# Designing a nanobody for the strand face of a winged helix-turn-helix protein

This site asks a binder to do several things at once. The target, a winged helix-turn-helix domain-containing protein from Rhodococcus, offers a strand with greasy side chains, exposed backbone polar groups and an acidic residue. Proline-bearing loops flank it, and basic residues sit close by. A binder has to cover the greasy parts without burying polar groups unpaired, and it has to place its own charges with care.

The binder is a nanobody. Every structure here is a model, and every verdict on binding reflects predicted interface quality, with no experiment behind it.

Target sequence: MSGLQASGQRTPLWEAYLMADPNKTPNLPSHHHMAWPTLVVMKRLDRPVTNKEANQLVAAELGLSPDQVALRRGNTSRTVLDYRLAWSRTLLRGIGAIENVGPALWVITERGRLVTEEDVAAVSATMLREFVERQAHRRQG

Starting binder sequence: EVQLVESGGGLVQAGGSLRLSCVASGITGGLDNMAWYRQPPGNERDWVATIYGESIYYADSVKGRFTVSRDNAKNTLYLQMNSLEPEDTATYYCWDNLHRIWGQGTLVTVSS

The predicted pose of the binder on its target:
Amino acid sequence: MSGLQASGQRTPLWEAYLMADPNKTPNLPSHHHMAWPTLVVMKRLDRPVTNKEANQLVAAELGLSPDQVALRRGNTSRTVLDYRLAWSRTLLRGIGAIENVGPALWVITERGRLVTEEDVAAVSATMLREFVERQAHRRQG
Amino acid sequence: EVQLVESGGGLVQAGGSLRLSCVASGITGGLDNMAWYRQPPGNERDWVATIYGESIYYADSVKGRFTVSRDNAKNTLYLQMNSLEPEDTATYYCWDNLHRIWGQGTLVTVSS
Repeated sequence: MSGLQASGQRTPLWEAYLMADPNKTPNLPSHHHMAWPTLVVMKRLDRPVTNKEANQLVAAELGLSPDQVALRRGNTSRTVLDYRLAWSRTLLRGIGAIENVGPALWVITERGRLVTEEDVAAVSATMLREFVERQAHRRQG
Repeated sequence: EVQLVESGGGLVQAGGSLRLSCVASGITGGLDNMAWYRQPPGNERDWVATIYGESIYYADSVKGRFTVSRDNAKNTLYLQMNSLEPEDTATYYCWDNLHRIWGQGTLVTVSS
């Protein structure tokens, strides 16, 4: 277990072992893998969706268990699922597939209606980092 | 400065109707990306309705009962609320997504 390993691999927190031990931690998809299901749900609704509703609908779309949905992110009140789904929306926003139209409220764009699963899969880590940096600059002014 | 001022709230019996207004001042563009939210007593703000371009969207809980419209000449967004229920009791807020500002809110109380 991580307590017997070199500390250089990561800084293990007692909460982090739940996420680092695949035999004891519910398996959750990455934010990248959940980006397409997020867009599928939004295409199906044909209306804006809140963060909360989007998270619930994606969990249902993927058939996630109550344990997977409830898994907390360290000592925070935020679940691992909600955290990763926020990154999924960041990815979709970055490629212009969805747009923020109010606090915690998202709409699919005209471009987003044409986005394919292959388009989503093609988004690289470098592209995502660039999207995040652009957003941080806008918020700083 | 851009400011949003809601009005038209008040006390109304269940089944009644009320029309809210949101007057936007200092806006140089149209009302193309605006929304109504509401905050029930002791609860978080909930989305009610959105104008996005030429599309108008409603939360499922109000669809068929509430209608959003706008008058760009008066820089005013409207929310017509029909068939009101006690669960519609809330402070109603206008949101301008382009300028990312809220109005001050207008209280709607629906008595049973």

Numbering simply counts along each chain, so it does not follow standard antibody schemes.

On the target, the strand residues are Glu99, Asn100, Val101, Gly102, Leu105 and Val107, and the loops contribute Arg47, Pro48, Thr50 and Pro103. In the starting binder, framework residues Tyr37, Trp47 and Trp102 cover target prolines, with Trp47 also reaching target Leu105. Binder Asp60 pairs with target Arg47. The remaining contacts come mostly from CDR2 and CDR3. Each variant below is built on the working design, meaning the best one so far.

## Tyr52 to Phe with Tyr57 to Thr

Both mutations are in CDR2. Tyr52 hydrogen-bonds to target Glu99 and covers Val101 and Val107, while Tyr57 lies against target Arg47 and Pro48. The double variant is predicted to be a far weaker binder than the working design, which stays as it was. The model finds no reliable placement, so the new contacts cannot be read. Phe52 cannot make the hydrogen bond to Glu99, which may contribute, but the pair does not separate the two mutations.

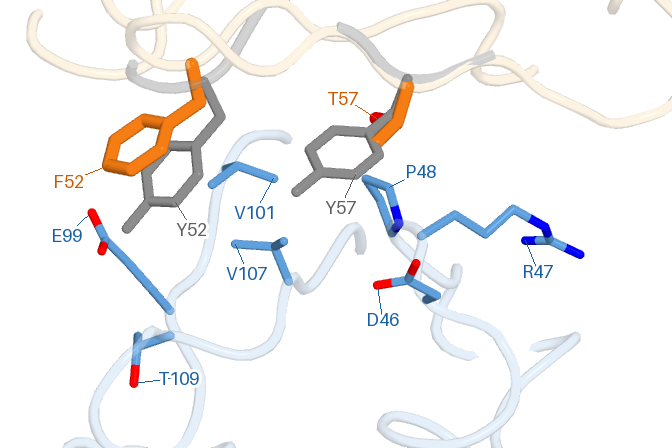
Close-up of binder Tyr52 to Phe and Tyr57 to Thr, laid onto the earlier pose, with old side chains gray, new ones orange and target residues, including Arg47, Pro48, Glu99 and Val101, blue. The close-ups each come from a single predicted structure, whose polar contacts are dashed; the text counts only contacts that most of the models share.

## Asn33 to Leu with Trp95 to Gln

Asn33, in CDR1, only grazes target Val101. Trp95, in CDR3, lies over target Gly102 and Pro103. Computed against the working design, the outcome is strongly negative for binding, and neither mutation is kept. No dependable pose emerges. Gln95 lacks the broad aromatic surface that suits a proline, a likely but unisolated cause.

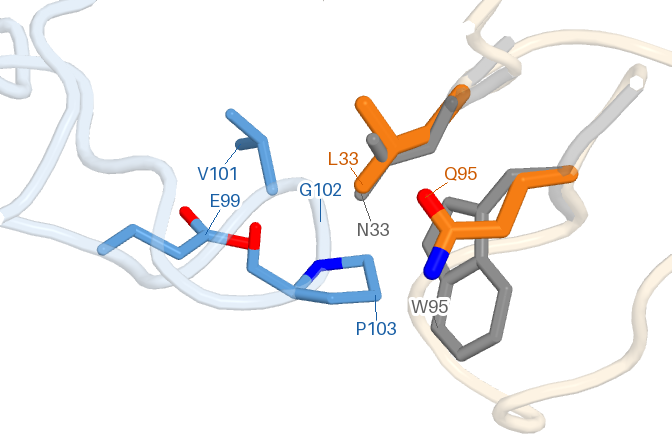
Close-up of binder Asn33 to Leu and Trp95 to Gln, laid onto the earlier pose, near target Val101, Gly102 and Pro103.

## Asn33 to Lys with Tyr57 to Ile

The same lightly placed Asn33 changes again, this time alongside Tyr57, which covers target Arg47 and Pro48. The predicted effect on target engagement is a large reduction relative to the working design, which is unchanged. The new contacts are unresolved. Lys33 would bring a positive charge towards greasy Val101, which may hurt, though Ile57 could share the blame.

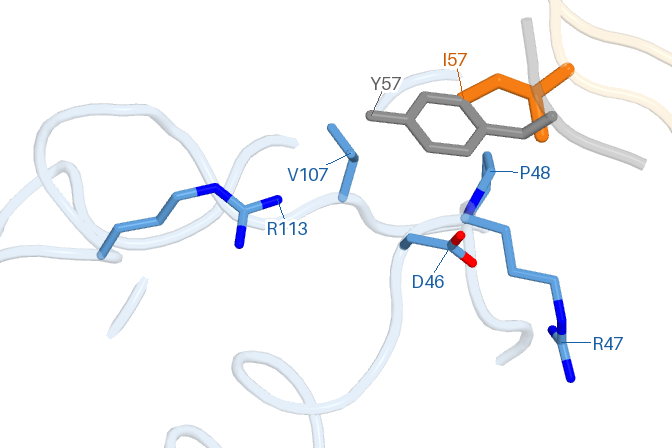
Close-up of binder Tyr57 to Ile near target Arg47, Pro48 and Val107.

## Tyr52 to Leu with Asn97 to Tyr

Tyr52 bonds to target Glu99 and covers two valines. Asn97, in CDR3, uses its side chain to hydrogen-bond to the backbone of target Asn100 and Gly102, and it also touches Val101. This variant is predicted to be a much weaker binder than the working design, so neither mutation is carried forward. The modelled interface is too uncertain to describe. Leu52 cannot hydrogen-bond and Tyr97 is far bulkier than Asn, so either could be responsible.

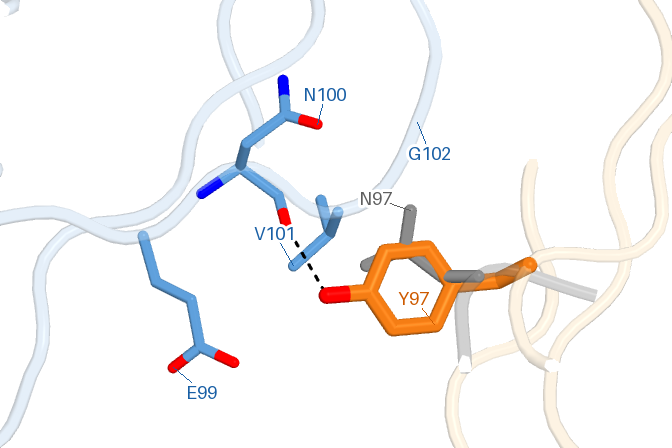
Close-up of binder Asn97 to Tyr near target Glu99, Asn100, Val101 and Gly102.

## Tyr52 to Asp with Asn97 to Leu

The same two positions change, starting from the same contacts. Computed against the working design, the outcome is heavily negative for binding, and the working design stands. Again there is no trustworthy pose. Asp52 would put a negative charge near acidic Glu99, and Leu97 gives up side-chain hydrogen bonding. Both are plausible costs, and the pair cannot rank them.

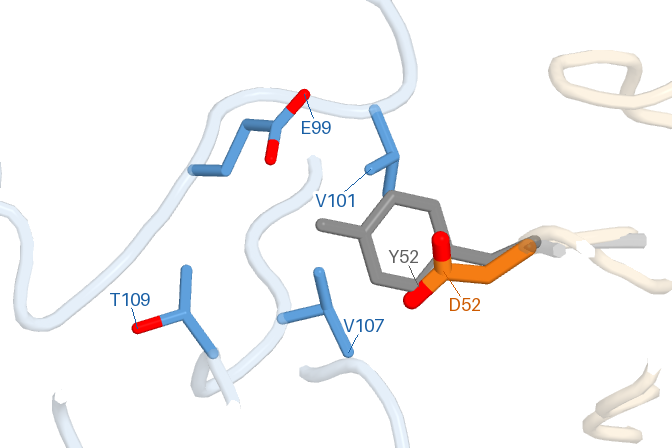
Close-up of binder Tyr52 to Asp, laid onto the earlier pose, near target Glu99, Val101 and Val107.

## Tyr57 to Ser with Tyr58 to Leu

Tyr57 covers target Arg47 and Pro48, and its CDR2 neighbour Tyr58 makes only slight contact with Arg47. The predicted effect on target engagement is about nil: the variant is comparable to the working design and does not replace it. Ser57 still rests on Pro48 but loses Arg47, while Leu58 keeps the slight contact with Arg47. The retained proline contact may be enough here, which suggests that a large aromatic at 57 is not strictly required.

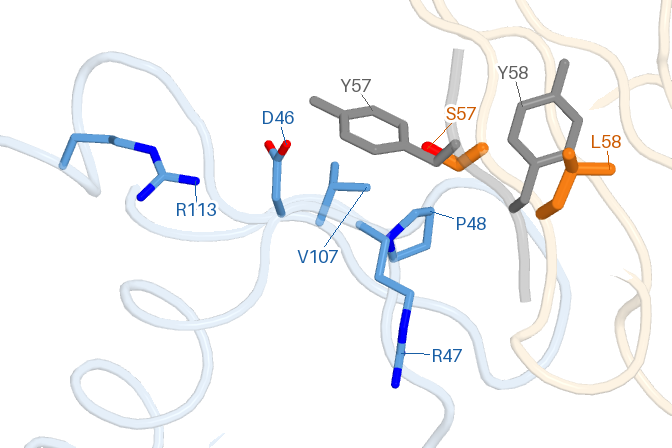
Close-up of binder Tyr57 to Ser and Tyr58 to Leu near target Arg47 and Pro48.

## Leu98 to Asp with His99 to Asn

Both residues are in CDR3, and neither has a lasting contact with the target. This variant is predicted to be no different from the working design in binding, and the working design is retained. The new side chains make no steady contact either. That fits the flat result: these positions seem to point away from the interface.

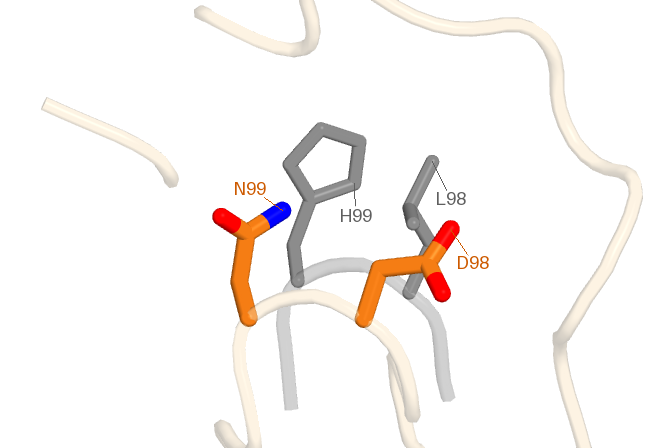
Close-up of binder Leu98 to Asp and His99 to Asn, with no target residue near enough to be drawn.

## Arg100 to Ser

Arg100, in CDR3, makes only marginal contact with target Asn100. Computed against the working design, the outcome is strongly negative for binding, so Arg100 stays. The pose is not reliable enough to show what Ser100 does. Serine removes both length and positive charge, but so slight a starting contact does not explain so large a predicted loss.

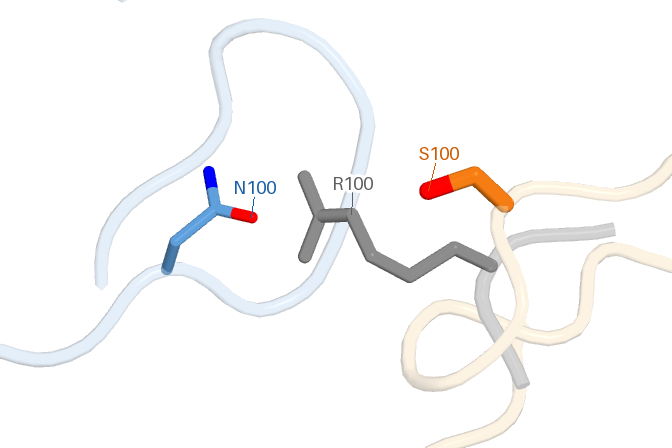
Close-up of binder Arg100 to Ser near target Asn100.

## Thr50 to Phe

Thr50, in CDR2, just reaches target Leu105. The predicted effect on target engagement is a severe reduction relative to the working design, which keeps Thr50. No credible new contacts can be listed. A greasy residue near leucine sounds reasonable, but Phe is much larger than Thr, and crowding is the likelier problem.

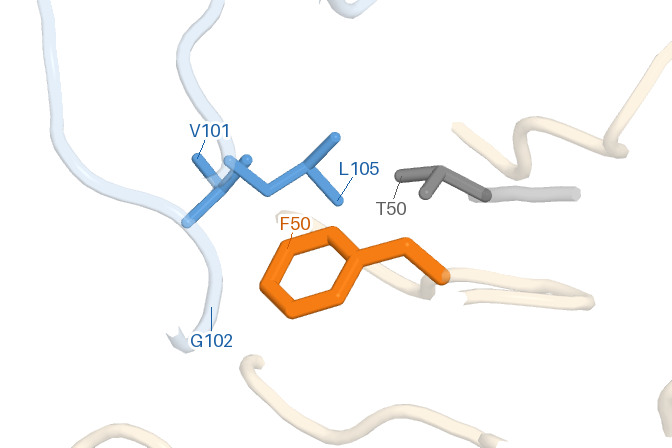
Close-up of binder Thr50 to Phe near target Val101, Gly102 and Leu105.

## Trp95 to Met with Arg100 to His

Trp95 covers target Gly102 and Pro103, and Arg100 lightly meets Asn100. This variant is predicted to be a far weaker binder than the working design, and both original residues remain. The model does not settle on an interface. Met95 is greasy but not aromatic, which may matter beside Pro103. However, Arg100 to Ser was costly by itself, so the change at 100 could account for much of this.

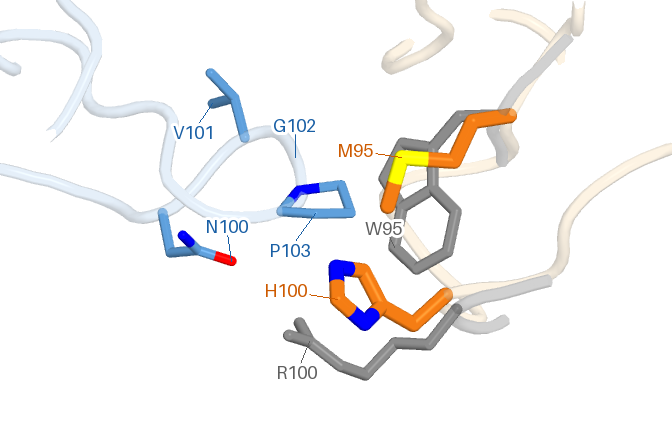
Close-up of binder Trp95 to Met and Arg100 to His, laid onto the earlier pose, near target Asn100, Gly102 and Pro103.

## Asn97 to Tyr

This mutation appeared earlier in a pair and now stands alone. Asn97 hydrogen-bonds to the backbone of target Asn100 and Gly102 and touches Val101. Computed against the working design, the outcome is markedly negative for binding, and Asn97 is kept. The new contacts stay undefined. Tyrosine can still hydrogen-bond, so its bulk is the more likely fault.

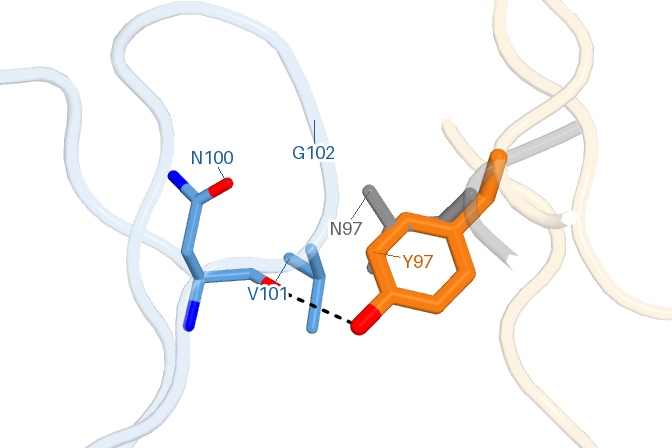
Close-up of binder Asn97 to Tyr near target Asn100, Val101 and Gly102.

## Asn97 to Leu

The same residue, with the same contacts, now becomes a greasy side chain of similar size. The predicted effect on target engagement is again a large reduction relative to the working design, which still carries Asn97. No firm pose is available. Leucine cannot replace the side-chain hydrogen bonds, which probably matters where strand backbone is exposed.

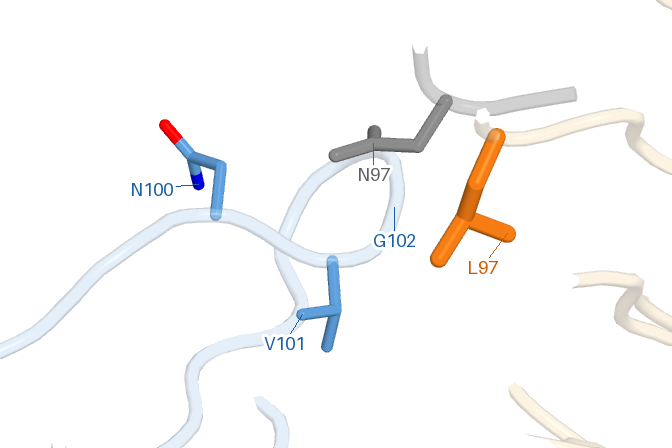
Close-up of binder Asn97 to Leu near target Asn100, Val101 and Gly102.

## Ser55 to Arg

Ser55, in CDR2, has no steady contact with the target. The variant is predicted to be a stronger binder than the working design and becomes the new one, carrying Arg55. Arg55 forms salt bridges with target Asp46 and Glu110, although it also sits near positively charged Arg113. Elsewhere, binder Asn33 now bonds to the backbone of Asn100 and touches Val101, as does Thr50. In exchange, Tyr37, Tyr52 and Asp60 lose their polar contacts with Pro103, Glu99 and Arg47. The new charge pairing probably outweighs those losses.

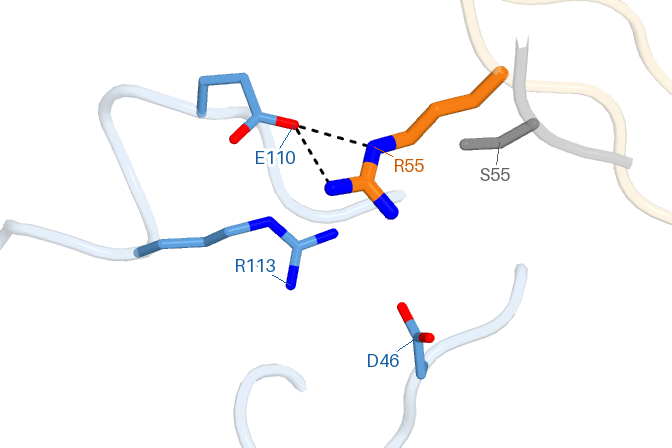
Close-up of binder Ser55 to Arg near target Asp46, Glu110 and Arg113.

## Tyr52 to Phe

This mutation returns on its own, in the design that carries Arg55. Here Tyr52 touches target Glu99, Val101 and Val107 but no longer hydrogen-bonds to Glu99. Computed against the working design, the outcome is positive for binding, and Phe52 is carried forward. Phe52 keeps all three contacts and adds Thr109. With the hydrogen bond already gone, dropping the hydroxyl probably costs little and suits the greasy surroundings.

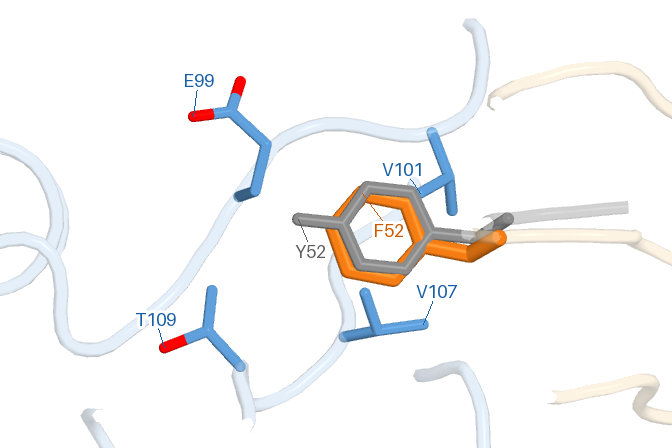
Close-up of binder Tyr52 to Phe near target Glu99, Val101, Val107 and Thr109.

## Asn33 to Trp with Thr50 to Asp

In the working design, Asn33 hydrogen-bonds to the backbone of target Asn100, and both Asn33 and Thr50 touch Val101. The predicted effect on target engagement is a steep reduction relative to the working design, which retains both residues. The new arrangement cannot be resolved. Trp33 is much bulkier and Asp50 puts a charge near valine; either may be to blame.

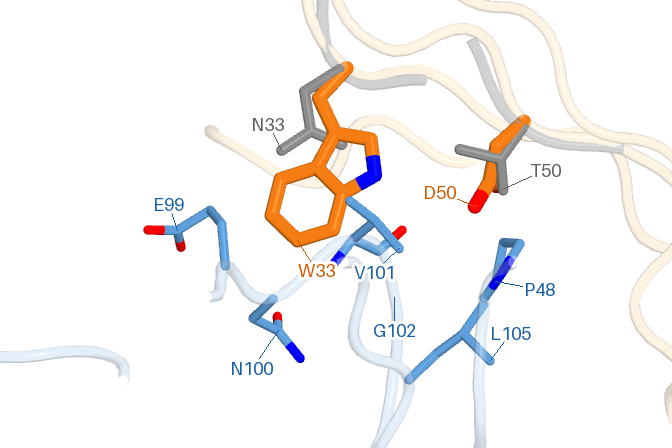
Close-up of binder Asn33 to Trp and Thr50 to Asp, laid onto the earlier pose, near target Asn100, Val101 and Leu105.

## Arg55 to Glu with Trp95 to Pro

Arg55 pairs with target Asp46 and Glu110, and Trp95 covers Gly102 and Pro103. This variant is predicted to be a much weaker binder than the working design, so Arg55 and Trp95 remain. No convincing pose results. Glu55 would face acidic residues with a like charge, and Pro95 gives up the aromatic surface. The pair leaves their shares unknown.

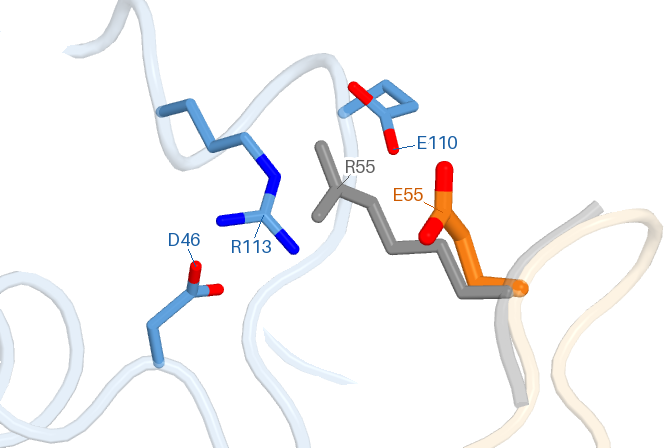
Close-up of binder Arg55 to Glu, laid onto the earlier pose, near target Asp46, Glu110 and Arg113.

## Asp32 to Ile with Asn97 to Gln

Asp32, in CDR1, has no steady contact with the target. Asn97 hydrogen-bonds to the backbone of Asn100 and Gly102 and touches Asn100 and Val101. Computed against the working design, the outcome is positive for binding, and both mutations are carried forward. Gln97 bonds to both the backbone and the side chain of Asn100, while Ile32 still has no steady contact. Tyr37 regains its bond to the Pro103 backbone, Arg55 pairs with Glu99, and Asp60 rests on Arg47; Asn33 and Thr50 lose their contacts. Gln keeps the amide of Asn on a longer chain, a likely advantage, but any part played by Ile32 is unseparated.

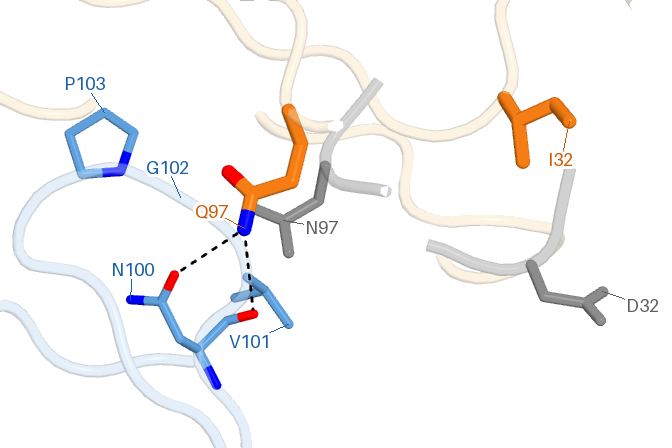
Close-up of binder Asp32 to Ile and Asn97 to Gln near target Asn100, Val101, Gly102 and Pro103.

## Gln97 to Asn with Arg100 to Asp

Gln97 holds target Asn100 through two kinds of hydrogen bond. Arg100 sits near target Arg93 and Arg139, which share its charge. The predicted effect on target engagement is a large reduction relative to the working design, which keeps Gln97 and Arg100. The pose is unreliable. An acid near two arginines might be expected to help, so the contacts do not explain this result.

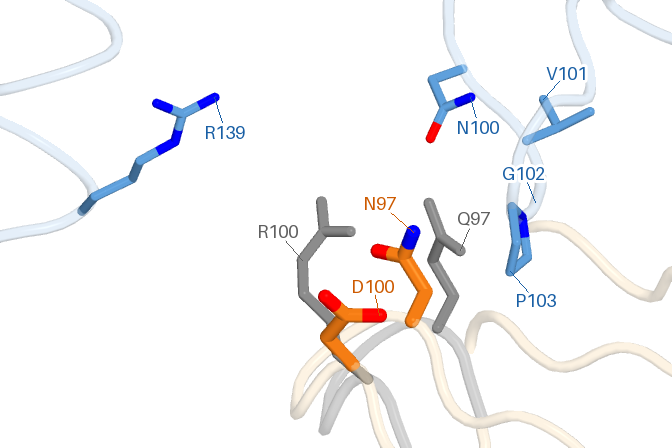
Close-up of binder Gln97 to Asn and Arg100 to Asp near target Asn100, Pro103 and Arg139.

## The design that results

The best design carries Asp32 to Ile, Tyr52 to Phe, Ser55 to Arg and Asn97 to Gln. It is predicted to bind far better than the starting binder, though confidence in its modelled interface is only moderate.

Final binder sequence: EVQLVESGGGLVQAGGSLRLSCVASGITGGLINMAWYRQPPGNERDWVATIFGERIYYADSVKGRFTVSRDNAKNTLYLQMNSLEPEDTATYYCWDQLHRIWGQGTLVTVSS

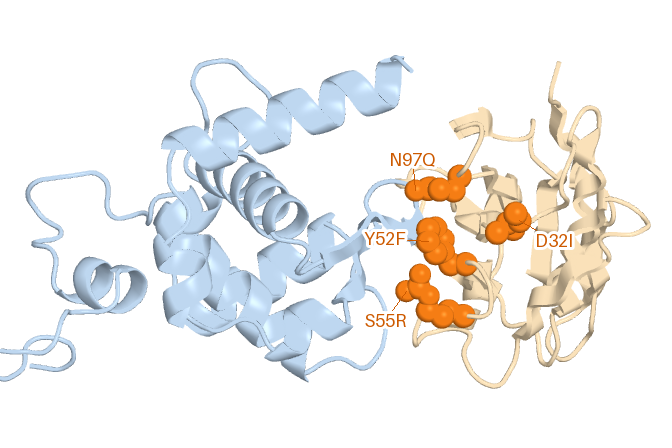
The whole final complex, with the target pale blue, the binder pale orange and the side chains that differ from the starting design shown as orange spheres.

## What this target wants from a binder

The predictions favor an aromatic platform over the target's prolines: Tyr37, Trp47 and Trp102 supply it from the framework, none of them tested by mutation. Trp95 belongs to the same platform. Gln, Met and Pro there all coincide with large predicted losses, but always alongside a second mutation.

At 97, they favor a side chain with an amide, able to hydrogen-bond to target Asn100. Tyr and Leu each fail alone in the predictions. Gln does well, though it arrived together with Ile32.

At 55, a positive charge suits the acidic residues nearby, and Arg is the clearest single gain on the CDR2 loop. A negative charge there is best avoided, though Glu was tried only in a pair. At 52, Phe suits the valine patch once Arg55 is present; Leu and Asp appeared only in weaker pairs.

Position 50 favors a small residue, since Phe alone is costly. Arg100 is worth keeping even though its contacts do not show why. Asn33 is best left alone, as all three replacements came in weaker pairs. Position 57 is more forgiving, because Ser is tolerated alongside Leu58. Positions 98 and 99 offer little leverage on binding.